The target is holo-[acyl-carrier-protein] synthase from Leptospira interrogans serovar Copenhageni, the enzyme that attaches a phosphopantetheine arm to acyl carrier protein. The site is a largely helical surface where hydrophobic side chains lie among lysines and arginines, with a loop along one edge.

Target sequence: MKISVGNDIVENSRIRDLLEKHGDRFLKRVFSESEREYCSNRKDPIPHLSGRFCVKEAFIKAIEPGDHVILDMREIELFGKEFGKKELVLHGKSKELFLTKGYSGCSVSISHAENYSTAVVVLYKE

The starting design is a 65-residue minibinder that meets this site with its loops and second helix: RRPFRLGVILKDEEEGIELLEKLVRELKNEKNPDKAEEIIFKIYMVIFAMEMNGMKYSEEFEVDR

Structure prediction before any mutation:
């Protein structure tokens, strides 16, 4: 088994600032409809948005798309209910790249505190 | 070095502005709606990356589509 690891950490205030300035322009271009719906049902959406942002960044670091490639972050989706296991779901070009590089699976972990959110993505192949 | 988040790598504010200028020019010349939407998406990825790093740009680059 071979693995690739990506991680990211972000200040929740950075996500709050982007949301306050750009609103739907930010939300609809970075987060899937499912992710937006999940986060909007939280009392404070910001840590949840920040965590999903970290998932996307962690995946991009792990997959190493190459120079001059900008992936659609909505294709890198964290899926799951409020409680229970969350999983990474890939779509479009992000899924194609994952398969072309020979990866057979991935794992994700997300955490957030008052001021920060973080995520780790592990890609693996046999 | 100074790699950038959001899958966008920028050395500094000047490189970000140059990339925005290039993308806006490409958008103005693109007639295919699907390709135009892809260019708009890239513009906003650069904008968000610049803002995450405290870099400034003209709001004229905020193409609202």
């Amino acid at each position: 088994m071979k693995i690739s690891v990506g991680n990211d950490i972000v200040e929740n205030s950075r996500i709050r600032d982007l949301l306050e300035k750009h609103g739907d322009r930010f939300l609809k271009r970075v987060f899937s409809e499912s992710e937006r719906e999940y986060c909007s049902n939280r009392k404070d959406p910001i840590p949840h948005l920040s965590g999903r942002f970290c998932v996307k960044e962690a995946f991009i670091k792990a997959i190493e798309p190459g120079d001059h490639v900008i992936l659609d972050m909505r294709e890198i989706e964290l899926f799951g209910k409020e409680f229970g296991k969350k999983e990474l779901v890939l779509h479009g070009k992000s899924k194609e790249l994952f398969l072309t590089k020979g990866y057979s699976g991935c794992s994700v972990s997300i955490s957030h505190a008052e001021n920060y959110s973080t995520a780790v993505v592990v890609l693996y192949k046999e | 070095r100074r790699p950038f988040r959001l899958g966008v790598i920028l050395k500094d504010e000047e490189e970000g502005i140059e990339l925005l200028e290039k993308l806006v020019r490409e958008l103005k010349n693109e007639k295919n709606p699907d390709k135009a939407e892809e260019i708009i998406f890239k513009i906003y990825m650069v904008i968000f990356a610049m803002e995450m790093n405290g870099m400034k740009y003209s709001e004229e680059f905020e193409v609202d589509r």

All structures and binding effects here are computed, not measured. Each trial modifies the baseline, the best design so far.

Q: What do R5->D, E38->D and I40->L do to the binder?

A: Together they are computed to be unfavorable, and no reliable pose emerges. Binder R5 forms a salt bridge with target D8, which an aspartate might instead repel. The other two positions have little contact, though no change is tested alone.

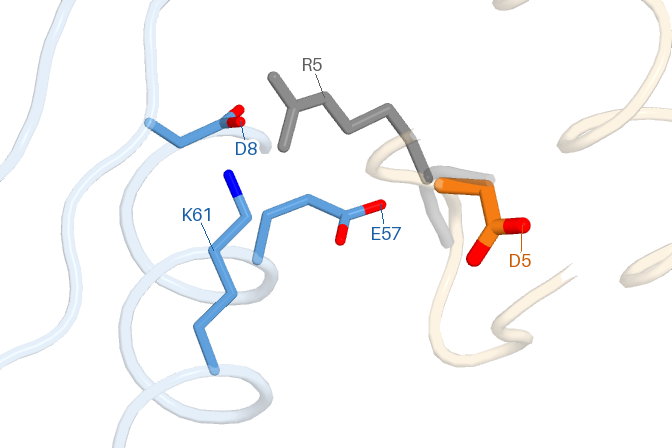
R5->D near target D8, E57 and K61, with the old side chain gray, the new one orange and target residues blue. Dashes in these pictures mark polar contacts in a single prediction; some don't hold up in repeat predictions, and the text doesn't count them.

Q: How about L6->I with F48->N?

A: The pair is computed to be strongly unfavorable, leaving the binder's placement uncertain. Its L6 rests on target F53 and M73, and its F48 on target L18, H22, F26 and V30. Polar asparagine probably suits that greasy patch poorly, and isoleucine's different branching may also matter.

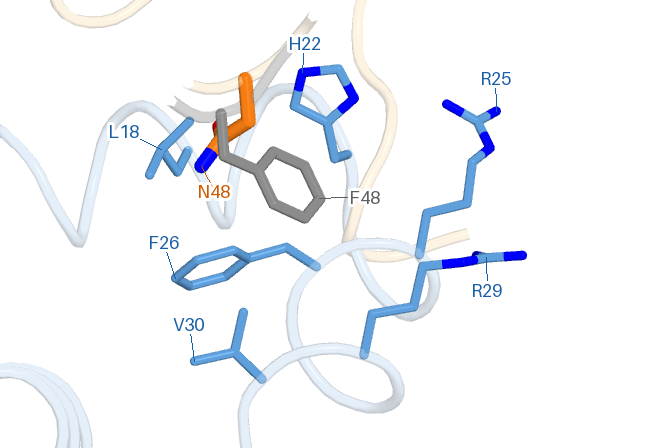
F48->N, overlaid on the earlier pose, among target L18, H22, F26 and V30.

Q: What happens with L6->F alone?

A: This is computed to be favorable and becomes the baseline. The phenylalanine keeps leucine's contacts, including a backbone hydrogen bond to target E57, and also reaches target L18, F26 and V30. Its larger ring seems to fill the hydrophobic space better. Nearby, binder F4 settles against target I60 and K61.

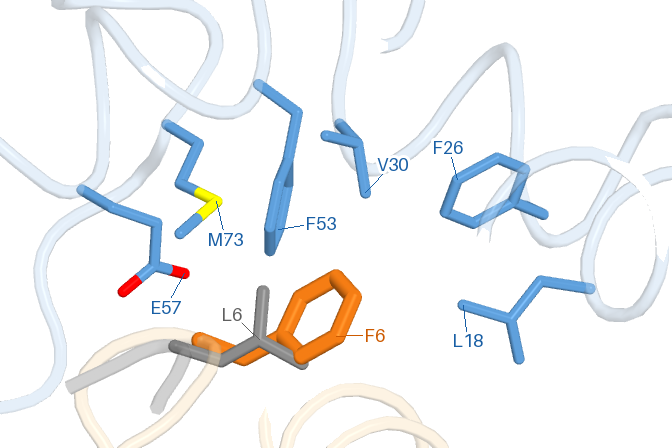
L6->F with target L18, F26, V30, F53, E57 and M73.

Q: What comes of R5->K and M45->L?

A: The result is computed to be very unfavorable. Lysine preserves the salt bridge to target D8 but loses arginine's packing on target F53 and hydrogen bond to the target I9 backbone. Binder M45 lies against target I70, which leucine only grazes. Either loss could be responsible.

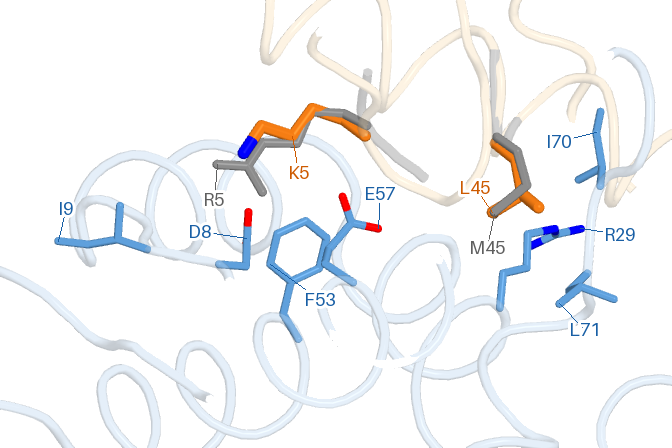
R5->K and M45->L near target D8, I9, F53 and I70.

Q: And K42->V with Y44->W?

A: These are computed to be about neutral, so the baseline stays. Tryptophan adds target H22 to tyrosine's contacts with target R25 and R29, while valine scarcely reaches target I70, lysine's partner. Binder V8 also loses target I70, and binder F48 loses target L18. Gains and losses may cancel.

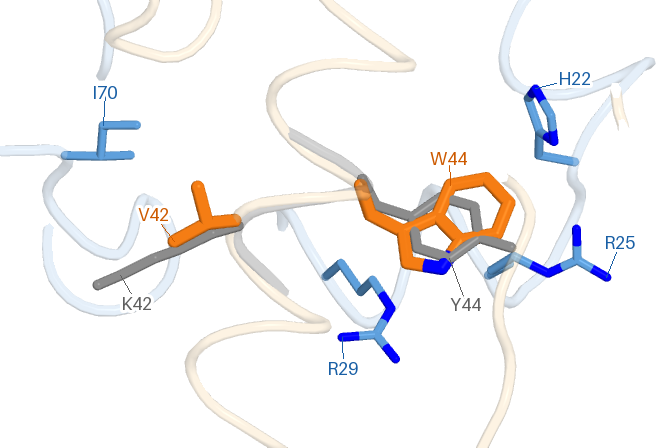
Y44->W and K42->V beside target H22, R25, R29 and I70.

Q: How do F6->Y, E51->R and D64->E fare?

A: They are computed to be highly unfavorable, with no dependable pose. Tyrosine would bring a hydroxyl into binder F6's hydrophobic surroundings, and arginine would put a positive charge where binder E51 pairs with target K21. Both are plausible costs, whereas binder D64 only brushes target R25.

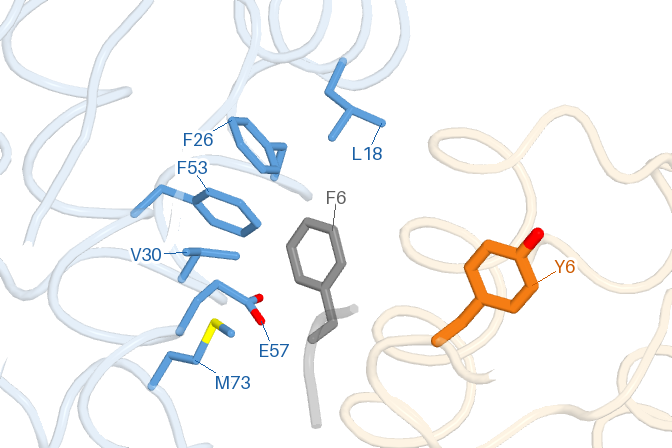
F6->Y, overlaid on the earlier pose, near target F26, V30, F53 and M73.

Q: What does I40->T do?

A: Its effect is computed to be negligible, and it is not kept. Both side chains make only glancing contact with target R29, so the interface probably depends little on this position.

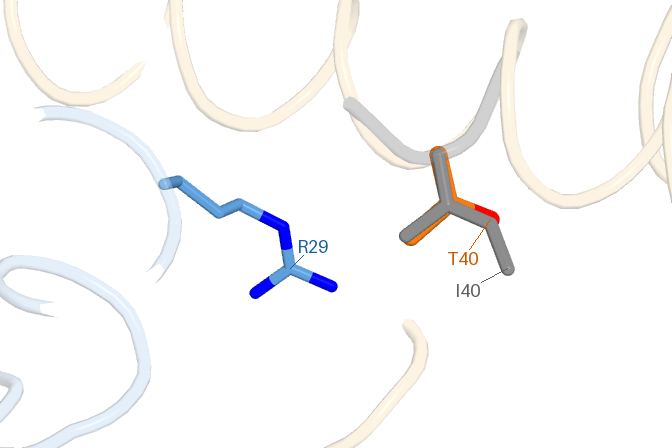
I40->T near target R29.

Q: What about F41->N and E51->D?

A: This pair is computed to be favorable, and both changes enter the baseline. Asparagine gives up phenylalanine's packing on target R29 and D72. The shorter acid keeps the salt bridge to target K21 and hydrogen bond to target H22, but packs less widely.

Binder M45 now reaches target R29 and M73, and binder F48 trades target L18 for R29. The helix may sit better with the smaller residues, though neither can be credited separately.

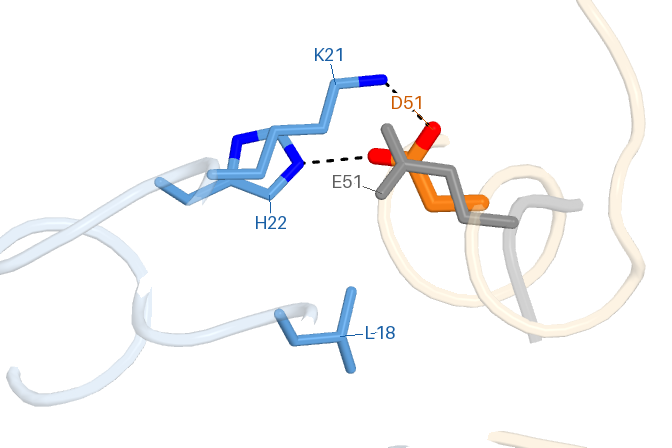
E51->D beside target L18, K21 and H22.

Q: What is the effect of K42->N?

A: It is computed to be roughly neutral, leaving the baseline in place. Asparagine leans on target I70 as lysine does, suggesting that the positive charge adds little here.

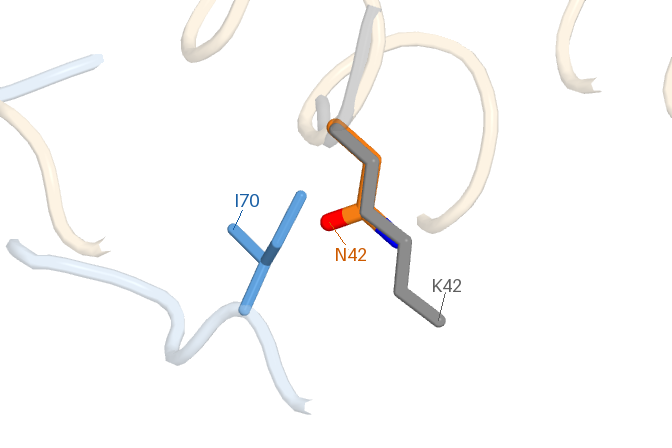
K42->N next to target I70.

Q: Where do G7->N and F48->D lead?

A: The outcome is computed to be sharply unfavorable, without a trustworthy pose. Aspartate replaces the ring lying on target H22, F26, R29 and V30, and burying a charge there is probably costly. Asparagine may also crowd the loop where binder G7 skims target E57 and I60.

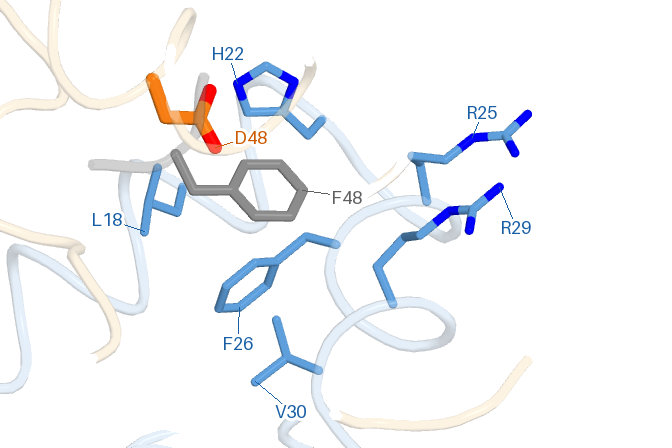
F48->D, overlaid on the earlier pose, near target H22, F26, R29 and V30.

Q: How does the design respond to F6->V, F48->Y and M52->L?

A: The combination is computed to be unfavorable. Valine retains only target F53 from binder F6's broad set of contacts. Tyrosine keeps binder F48's partners, adding target L18 and a hydrogen bond to target R29, while leucine matches methionine's contacts with target R14, L18 and F53. The underfilled space at binder position 6 is the likeliest cause.

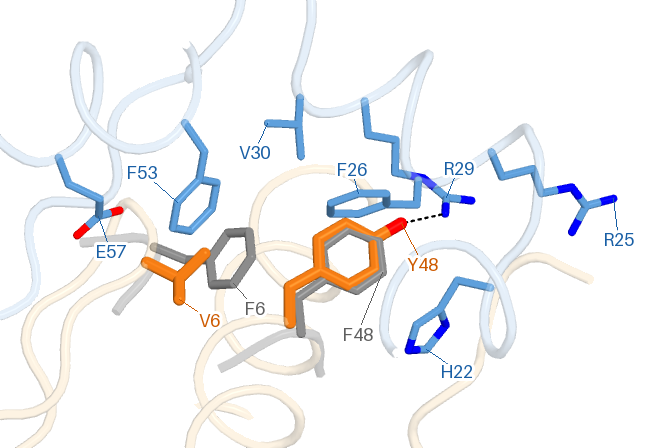
F48->Y and F6->V with target F26, R29, V30 and F53.

Q: What follows from R5->W, K42->Q and E62->L?

A: The set is computed to be favorable and is carried forward. Tryptophan keeps arginine's packing on target V10 and F53 while shedding its polar contacts, including salt bridges to target D8 and E57. Glutamine still rests on target I70, and leucine stays peripheral.

Binder F4 and the G7 backbone now engage target E57, and binder D51 meets target L18, although binder M52 loses target F53. Better seating of the loop could explain the gain, but no change is isolated.

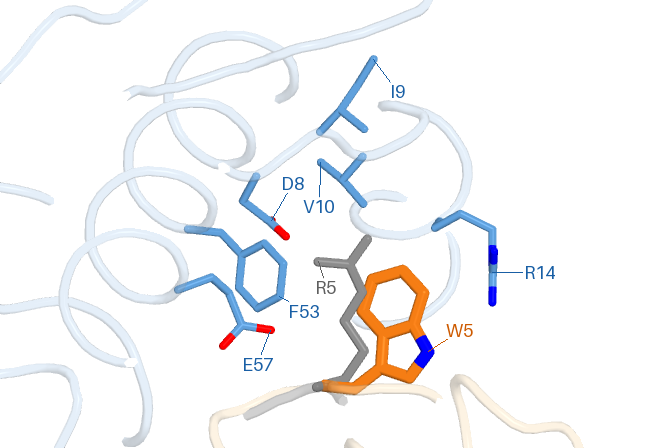
R5->W near target D8, V10, F53 and E57.

Q: What do F6->R, E37->A and Q42->I bring?

A: They are computed to be very unfavorable. Arginine holds none of binder F6's contacts, and binder F4 comes away from target E57, I60 and K61. Alanine removes a salt bridge to target R29, while isoleucine stays on target I70. A charged side chain probably cannot anchor the loop in hydrophobic surroundings.

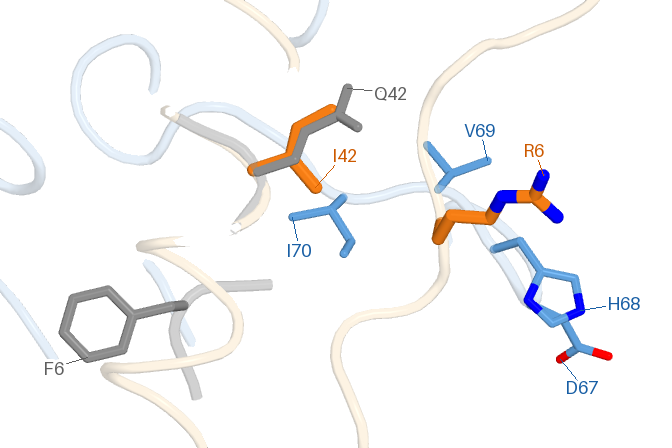
F6->R and Q42->I near target V69 and I70, with the old binder overlaid on the new pose.

Q: How does E37->D compare?

A: The difference is computed to be minimal, and the baseline stands. Aspartate keeps the salt bridge to target R29 and adds another to target R74, but the extra pairing brings no clear predicted benefit.

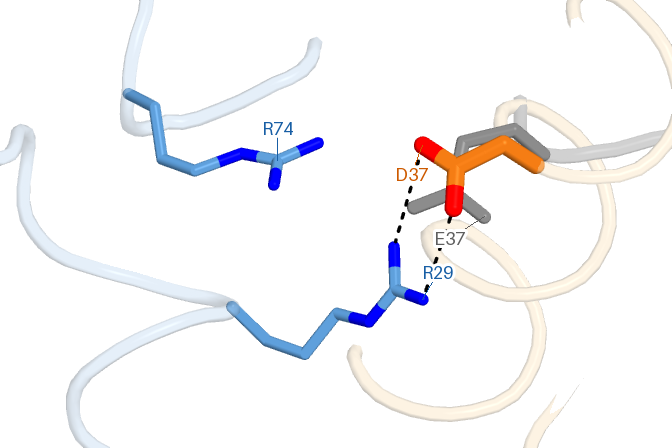
E37->D with target R29 and R74.

Q: What happens with Y44->K and F48->M?

A: This pairing is computed to be strongly unfavorable, and the pose becomes uncertain. Binder Y44 lies along target R25 and R29 and hydrogen-bonds to the former, so lysine could face repulsion. Methionine is hydrophobic but may not replace binder F48's flat ring against target F26 and V30.

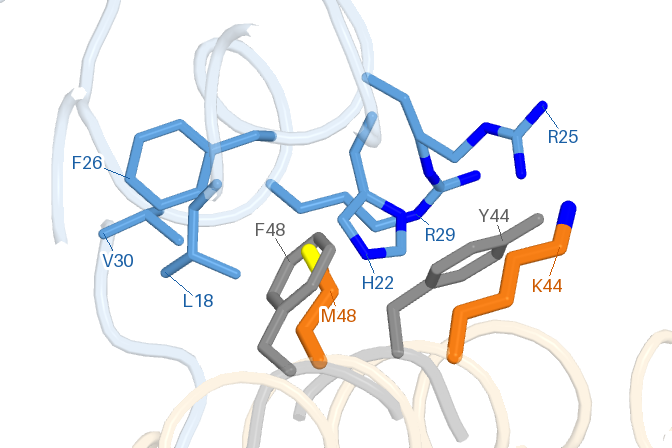
F48->M and Y44->K, near target R25, F26, R29 and V30.

Q: And I40->T with R65->Q?

A: These are computed to be essentially neutral and are not adopted. Position 40 again just grazes target R29, and neither residue at binder position 65 has a lasting contact. Binder D64 gains a salt bridge to target R29, to little apparent effect.

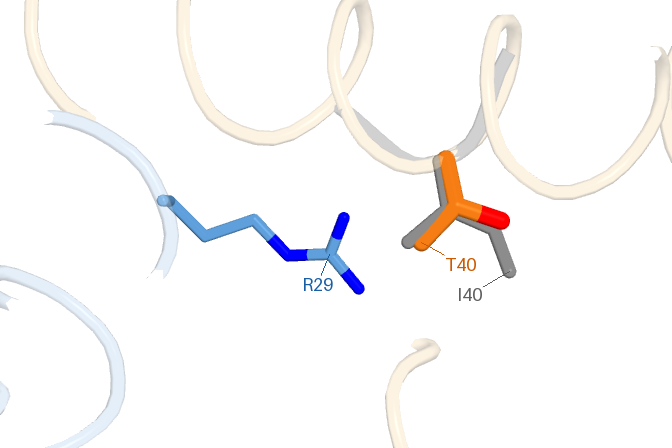
I40->T beside target R29.

The best design overall carries R5->W, L6->F, F41->N, K42->Q, E51->D and E62->L. Its interface is modelled with confidence, and its predicted binding is far better than the start's.

Final sequence: RRPFWFGVILKDEEEGIELLEKLVRELKNEKNPDKAEEIINQIYMVIFAMDMNGMKYSEEFLVDR

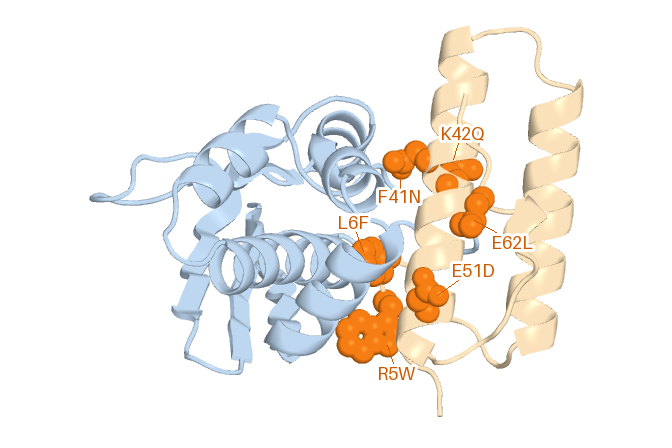
The final complex, with the target pale blue, the binder pale orange and changed side chains as orange spheres.

For this target, the predictions favor phenylalanines at binder positions 6 and 48, covering the hydrophobic patch around target F26 and V30. Position 6 has the clearest evidence, since its change was tested alone. Around it, they favor binder F4 against target I60 and K61, W5 against target V10 and F53, and backbone hydrogen bonds from binder F6 and G7 to target E57.

Along the helix, they favor an aromatic at binder position 44 against target R25 and R29, methionine at 45 against target I70, and a hydrophobic residue at 52 by target L18. Acids at binder positions 37 and 51 suit target R29 and K21, respectively, while positions 40, 42 and 65 appear tolerant.

The predictions argue against smaller or charged replacements for either central phenylalanine, and against positive charges facing target K21, R25 or R29, though these warnings rest on combined changes.